A tryptophan on a strand of the target, ribosomal protein S18 acetylase RimI from Cytophagales, was the most distinctive residue of a site that mixed aromatic and charged side chains. The binder was a helical minibinder of 72 residues. All structures and effects on binding were computed rather than measured.

Target sequence: MTDPGPEIVAYTPEFADALRQIYLEGRRHAFAWMPADAYQAGDFDNAVKGEEILVALHDRVAVGFVSWWAPDNFIHCLFVDPAFHGAGVGTRLLNACLDRIGRPARLKCVIANQAAIRFYLRQKWTVVSQGSCDEGAYSLMLLR

Starting binder sequence: SEFEEHARLDALVAEVLPEVVEELEAEHGITFSDDDKAVMRMKGRNWSFFTGVDDPEEIRKALRQIFDQMNK

Structure prediction before any mutation:
């Protein structure tokens, strides 16, 4: 039995509460070494200010999103509800974003998050430099 | 190292940002929150890092364009 998969839609404010929770829980999951109080639901609003957003829907419920800062072609957020991990939602969001913004595209990925690093490498992203943030050292990745 | 370069550009943007904020506050009749300043600082640092441009005058122009994008 084949699930039809998520629908990808443009963000509207009706999704704000759902995306706040996805962002909060996604960061707690990805950066589990961070203090319990490192992340707040309101962090989403600051993170995506001035950014464009696509939302993945399953049965009209938001299950993931991607956001980007258009001036730099920089993909800032890509988060999927853990219940939908392994179902290709992240790949569909990433591809939908790339279809909109084209190439070259950039992102940062915390090096300690090796699952995400491997995900992007499989998608042909390459590491081009490094930096650091509150979560640790990161790779700047480029898709040509 | 690149994270030393990242920190250098962050500090440079932090030095430029206060004057830009003061100008934008006066021009638009607004008061920036600490969160808005932090977002502008982060995006300005990223811009400088991605472009390789560390000229304070060009950083000032980029911060103004960042403000415009944030408030569309």
């Amino acid at each position: 039995m084949t699930d039809p998969g998520p629908e990808i839609v443009a963000y509207t404010p009706e999704f704000a509460d759902a995306l706040r929770q996805i962002y909060l829980e996604g960061r707690r999951h990805a950066f589990a070494w961070m203090p319990a109080d490192a992340y707040q639901a309101g962090d989403f609003d600051n993170a995506v200010k001035g950014e464009e957003i696509l939302v993945a829907l399953h049965d009209r419920v938001a299950v993931g999103f991607v956001s980007w800062w258009a001036p730099d072609n920089f993909i800032h957020c890509l988060f999927v509800d853990p219940a939908f991990h392994g179902a290709g939602v992240g790949t569909r969001l990433l591809n939908a974003c790339l279809d909109r913004i084209g190439r070259p595209a950039r992102l940062k990925c915390v090096i300690a998050n090796q699952a995400a690093i491997r995900f992007y490498l499989r998608q042909k992203w390459t590491v081009v430099s490094q930096g650091s943030c509150d979560e640790g050292a990161y790779s700047l990745m480029l898709l040509r | 190292s690149e994270f030393e370069e990242h920190a250098r550009l962050d500090a440079l943007v932090a030095e430029v940002l206060p004057e830009v904020v003061e100008e934008l506050e006066a021009e638009h009749g607004i008061t920036f929150s600490d969160d808005d300043k932090a977002v502008m600082r982060m995006k300005g640092r990223n811009w400088s890092f991605f472009t390789g441009v560390d000229d304070p005058e060009e950083i000032r122009k980029a911060l103004r364009q960042i403000f415009d994008q944030m408030n569309k």

Binder helix 1 lay along target S129 to G131, helix 2 reached from target N46 to F74 and L140, and helix 3 covered target W69. Each design was made from, and compared with, the parent sequence, meaning the best one up to that point.

## Design 1: E2S

E2S, in helix 1, gave a large predicted gain. Like the glutamate, serine rested against target S129 and Q130 and hydrogen-bonded to the Q130 backbone, so the contacts did not explain the difference. The edit was carried forward into the parent sequence.

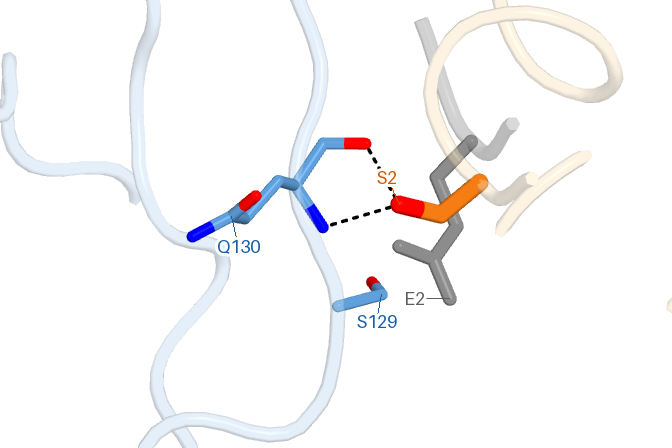
E2S beside target S129 and Q130, with the old side chain gray, the new one orange and target residues blue. Only one of the repeated predictions is pictured each time, with dashes for its possible hydrogen bonds; the discussion ignores those that don't recur across predictions.

## Design 2: D35E

D35E, in helix 2, was expected to hurt binding. Glutamate still touched target N46 but lost the hydrogen bond that aspartate had made to it. The extra methylene probably carried the carboxylate out of position, and the aspartate was retained.

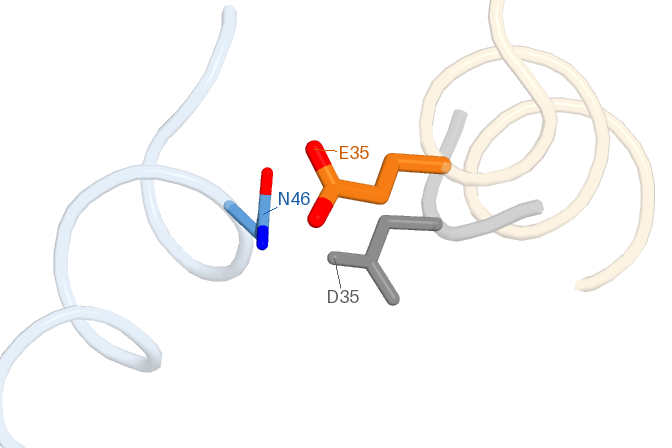
D35E beside target N46.

## Design 3: F49W and F50E

Combining F49W and F50E in helix 2 brought a large predicted loss. Binder F49 had contacted target S129 and L140, and F50 had nestled among target D72, F74, R106 and L140. The variant could not be placed reliably. Added bulk or a charge beside nonpolar groups may have been responsible.

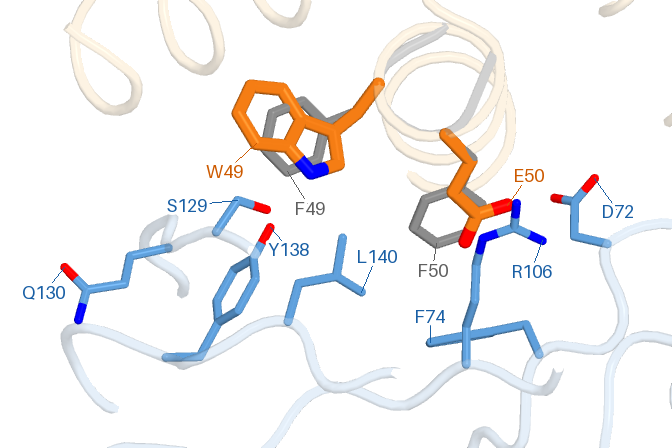
F49W and F50E laid onto the parent pose, near target D72, F74, R106, S129 and L140.

## Design 4: K43R

K43R, in helix 2, was expected to hurt greatly. The lysine had formed a salt bridge with target E51 while lying against target W69; with arginine, no dependable binding arrangement emerged. Since the charge was conserved, the broader guanidinium group may have fitted poorly.

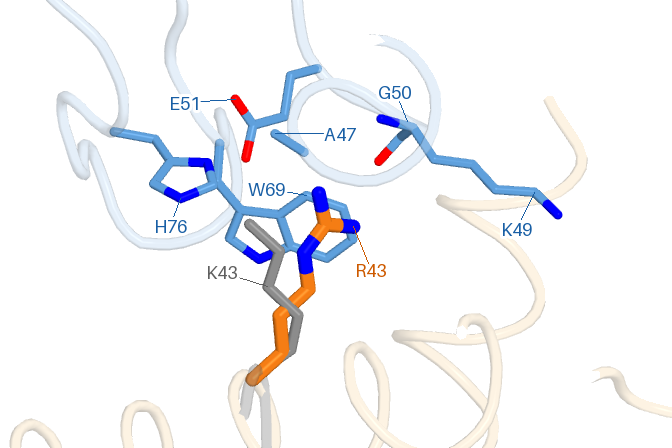
K43R laid onto the parent pose, near target K49, E51 and W69.

## Design 5: K43L and M70H

K43L in helix 2 and M70H in helix 3 together left predicted binding about level. The binder sat differently, however. Leucine met target D72 instead of E51 and W69, while histidine only grazed target D72 and R106, replacing methionine's contacts with target K49 and W69. The tie therefore said little about either edit in the original orientation, and neither was kept.

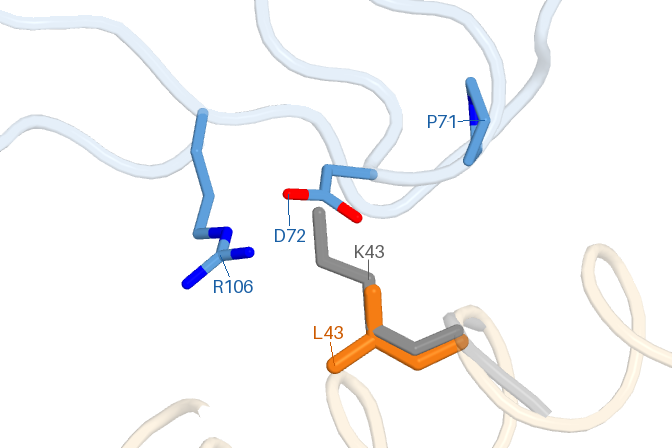
K43L near target P71, D72 and R106, with the old binder laid onto the new pose.

## Design 6: N46R

A large predicted loss followed N46R in binder helix 2. Asparagine had hydrogen-bonded to target K108, whereas arginine leaned on target F74. Binder S2 also lost its packing against target Q130, and binder R45 no longer sat near the like charge of K108. Replacing a lysine's hydrogen-bond partner with a cation plausibly outweighed that relief.

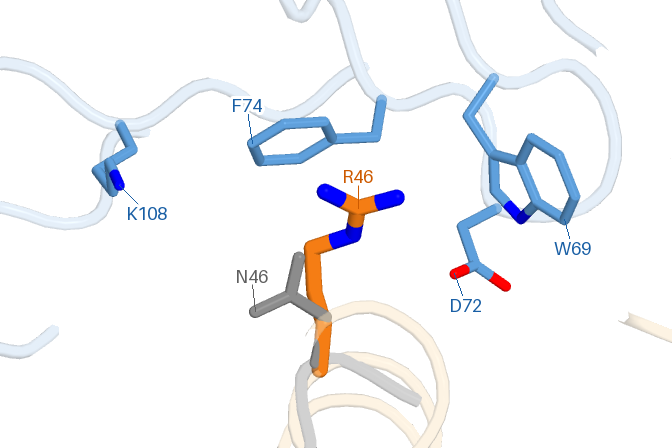
Binder edit N46R among target W69, D72, F74 and K108.

## Design 7: Q69Y

Q69Y, in helix 3, was expected to make little difference. Tyrosine preserved contact with target W69 and P71 but gave up glutamine's hydrogen bond to the target G50 backbone. A new bond from binder K43 to the target K49 backbone may have compensated. The parent sequence stayed unchanged.

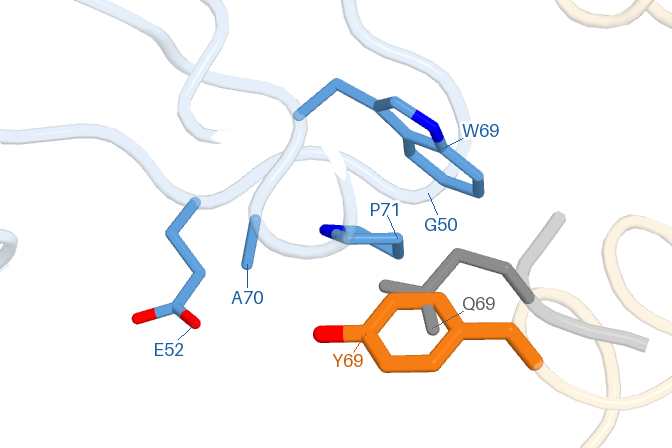
Q69Y beside target G50, W69 and P71.

## Design 8: H6N

The prediction for H6N, in helix 1, was essentially neutral. Asparagine kept the contact with target G131 and the hydrogen bond to target Y138, though it no longer packed against that tyrosine. Binder F3 gained a backbone hydrogen bond with target Q130. A smaller polar group seemed adequate, but it was not adopted.

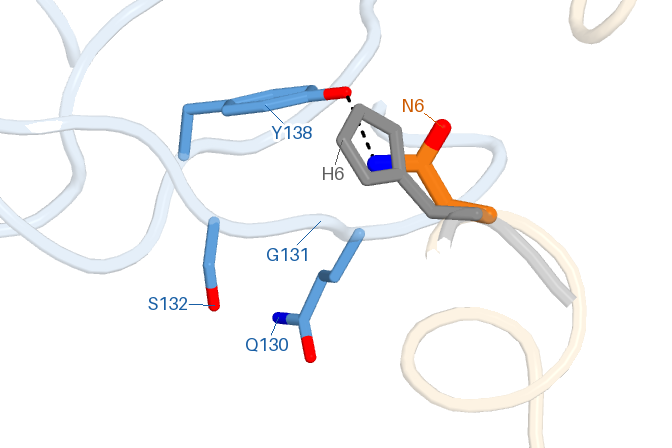
H6N beside target Q130, G131 and Y138.

## Design 9: F3N

F3N, in helix 1, produced a large predicted loss. Phenylalanine had spanned target Q130, G131 and A137; asparagine reached only Q130, hydrogen-bonding to its backbone. Binder S2 lost its hold on Q130, and binder H6 its contact with G131. Glycine leaves room for a ring to lie close to the backbone, which may have helped seat the helix.

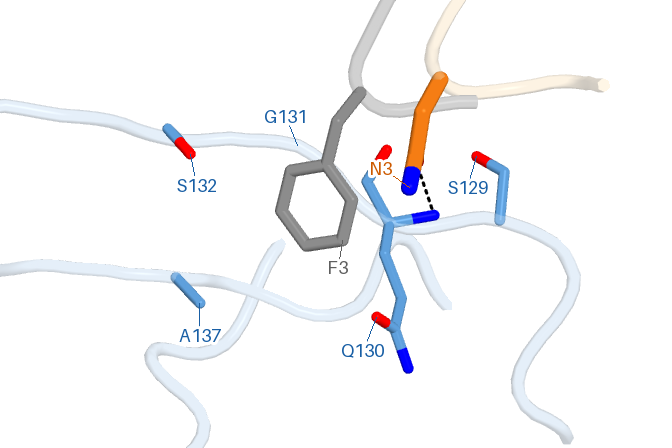
F3N beside target Q130, G131 and A137.

## Design 10: Q69W

Q69W, in helix 3, was expected to hurt severely. Glutamine had bonded to the target G50 backbone and touched target W69 and P71, but the variant's position was too uncertain to assign contacts. Because tyrosine had been tolerated, the larger indole may have exceeded the available space.

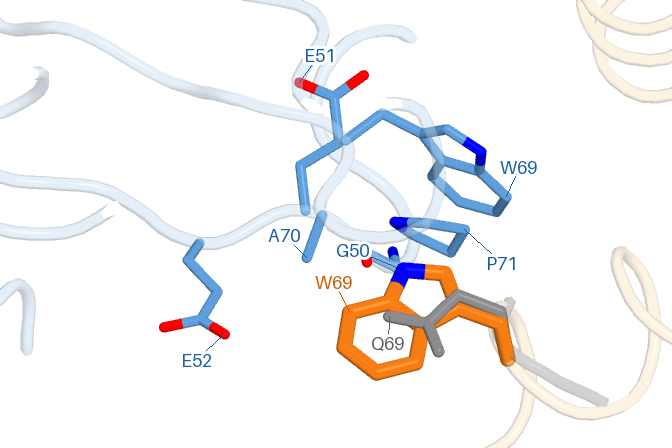
Binder edit Q69W laid onto the parent pose, near target G50, W69 and P71.

## Design 11: K43I and F50L

Pairing K43I with F50L in helix 2 led to a predicted loss. In an altered pose, isoleucine merely brushed target P71, D72 and R106, without lysine's salt bridge to target E51. Leucine met target P71, away from the F74 patch that phenylalanine had occupied. Either edit could have driven the shift.

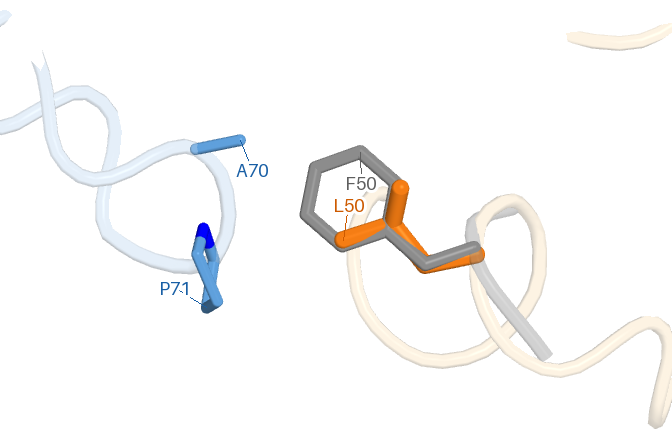
F50L near target A70 and P71, with the old binder laid onto the new pose.

## Design 12: F50D and M70Q

For F50D in helix 2 with M70Q in helix 3, the predicted loss was large. No reliable complex was obtained. Both edits made nonpolar contact residues polar, the first facing target F74 and L140, the second target K49 and W69. Aspartate might also have been repelled by target D72, although its effect was not isolated.

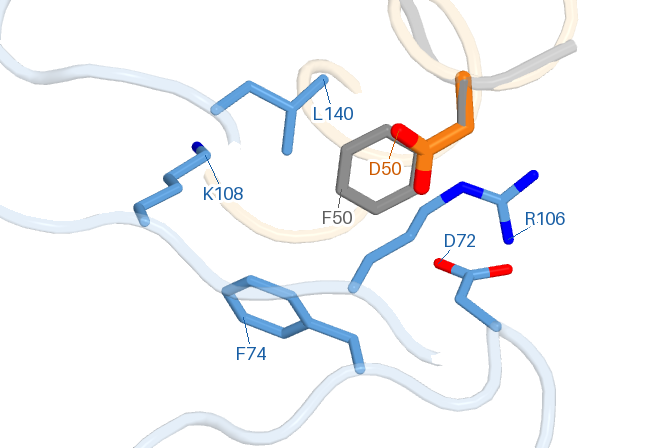
F50D laid onto the parent pose, near target D72, F74, R106 and L140.

## Design 13: F3M and D36A

F3M in helix 1 and D36A in helix 2 were jointly expected to hurt considerably. Methionine kept phenylalanine's contacts with target Q130 and G131 but missed A137, and alanine abolished the salt bridge to target K49. Binder S2 also stopped packing against Q130. Lost packing, lost charge pairing or both could have contributed.

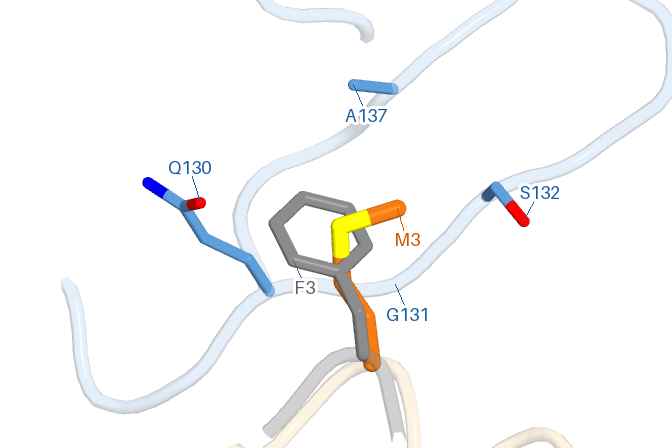
F3M beside target Q130, G131 and A137.

## Design 14: H6M and I66A

H6M in helix 1 plus I66A in helix 3 resulted in a large predicted loss. Methionine found no stable partner where histidine had engaged target G131 and Y138, while alanine, like isoleucine, touched target W69. Binder S2 and F3 lost packing against target Q130, and F3 against target A137. This suggested a loosened helix 1, without excluding a cost from the smaller alanine.

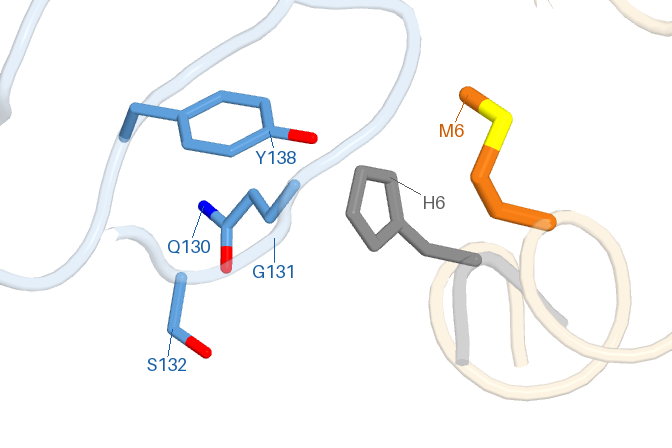
H6M beside target Q130, G131 and Y138.

## Design 15: D35T and Q69W

D35T in helix 2 with Q69W in helix 3 was expected to hurt markedly. The original residues had hydrogen-bonded to target N46 and the target G50 backbone, respectively, and the variant had no trustworthy placement. Q69W alone had behaved similarly, so the effect of threonine remained unknown.

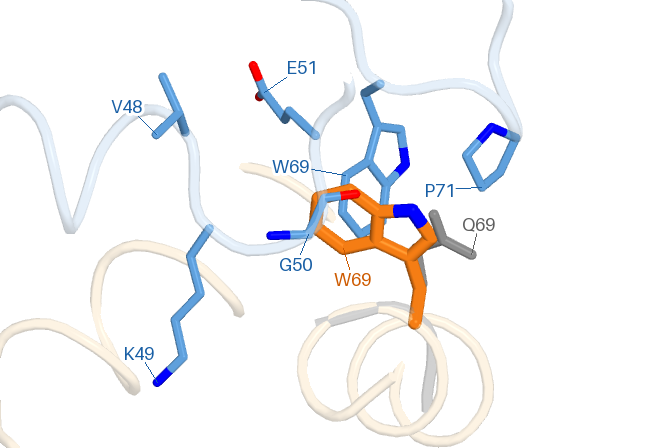
Binder edit Q69W laid onto the parent pose, near target K49, G50, W69 and P71.

## Design 16: E5R and F50I

E5R in helix 1 and F50I in helix 2 yielded a predicted gain. Arginine skimmed target S129, where glutamate had made no lasting contact. Isoleucine retained target D72, F74 and R106 but not L140. Binder F3 gained a backbone hydrogen bond with target Q130, and binder H6 now bonded to S129 and touched Q130. Meanwhile, binder S2 lost packing against Q130, and binder F49 against S129 and L140. Better hydrogen bonding along helix 1 may have explained the gain, but neither edit could be credited alone. Both entered the parent sequence.

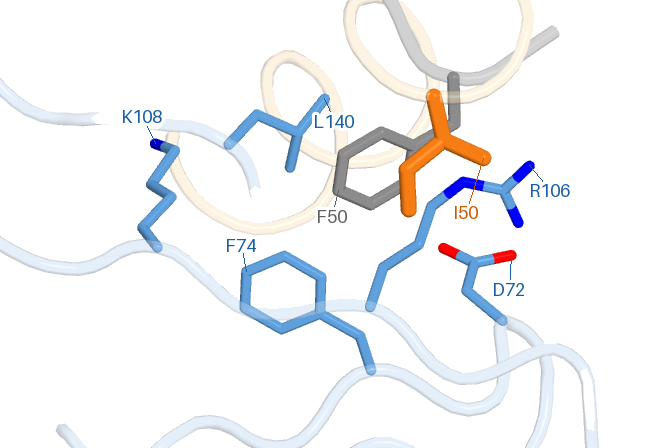
F50I among target D72, F74, R106 and L140.

## Design 17: Q69H

Q69H, in helix 3, was expected to help and was kept. Histidine lay against target W69 and P71 without glutamine's hydrogen bond to the target G50 backbone. A compact ring may have suited this surface better than tyrosine or tryptophan, although those had been tried in an earlier parent sequence.

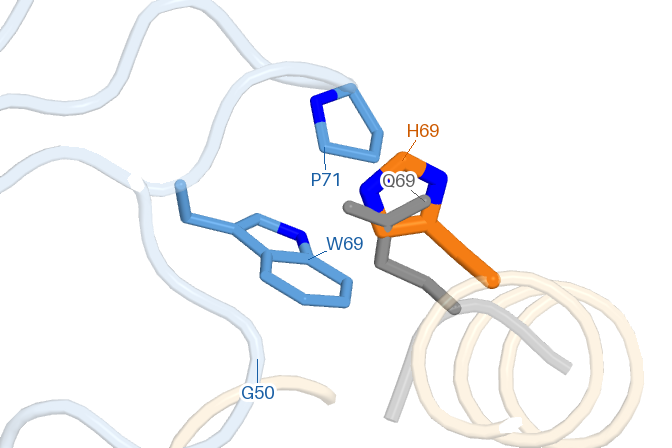
Q69H beside target G50, W69 and P71.

## Final sequence and target preferences

Design 17, carrying E2S, E5R, F50I and Q69H, ranked best overall, with a confidently modelled interface and a large predicted gain over the start.

Final binder sequence: SSFERHARLDALVAEVLPEVVEELEAEHGITFSDDDKAVMRMKGRNWSFITGVDDPEEIRKALRQIFDHMNK

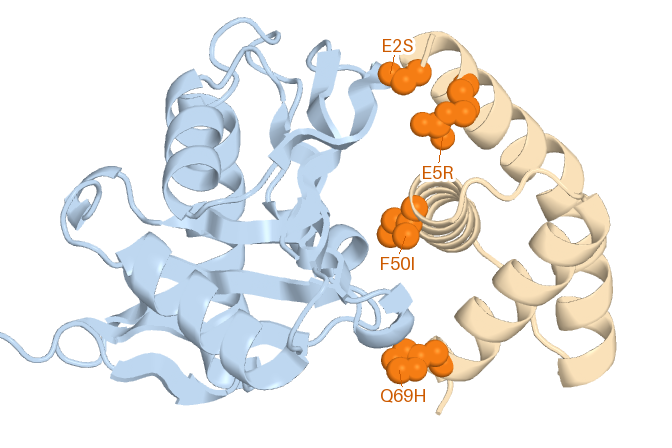
The whole final complex, with the target pale blue, the binder pale orange and side chains that differ from the start as orange spheres.

In helix 1, the predictions favored close contact with the target strand at S129 to G131: serine at binder position 2, phenylalanine at 3, and a polar side chain at 6 able to hydrogen-bond to target Y138.

In helix 2, they favored a short aspartate at 35 for target N46, lysine at 43 for target E51 and W69, and a neutral amide at 46 for target K108. Paired edits gave less direct support for an acid at 36 facing target K49 and a nonpolar residue at 50 facing target F74, the best being isoleucine alongside arginine at 5. In helix 3, the preferred design covered target W69 with histidine at 69, flanked by nonpolar binder I66 and M70.

The predictions argued against asparagine at binder position 3, glutamate at 35, arginine at 43 or 46 and tryptophan at 69, and, less certainly, against an acidic residue at 50.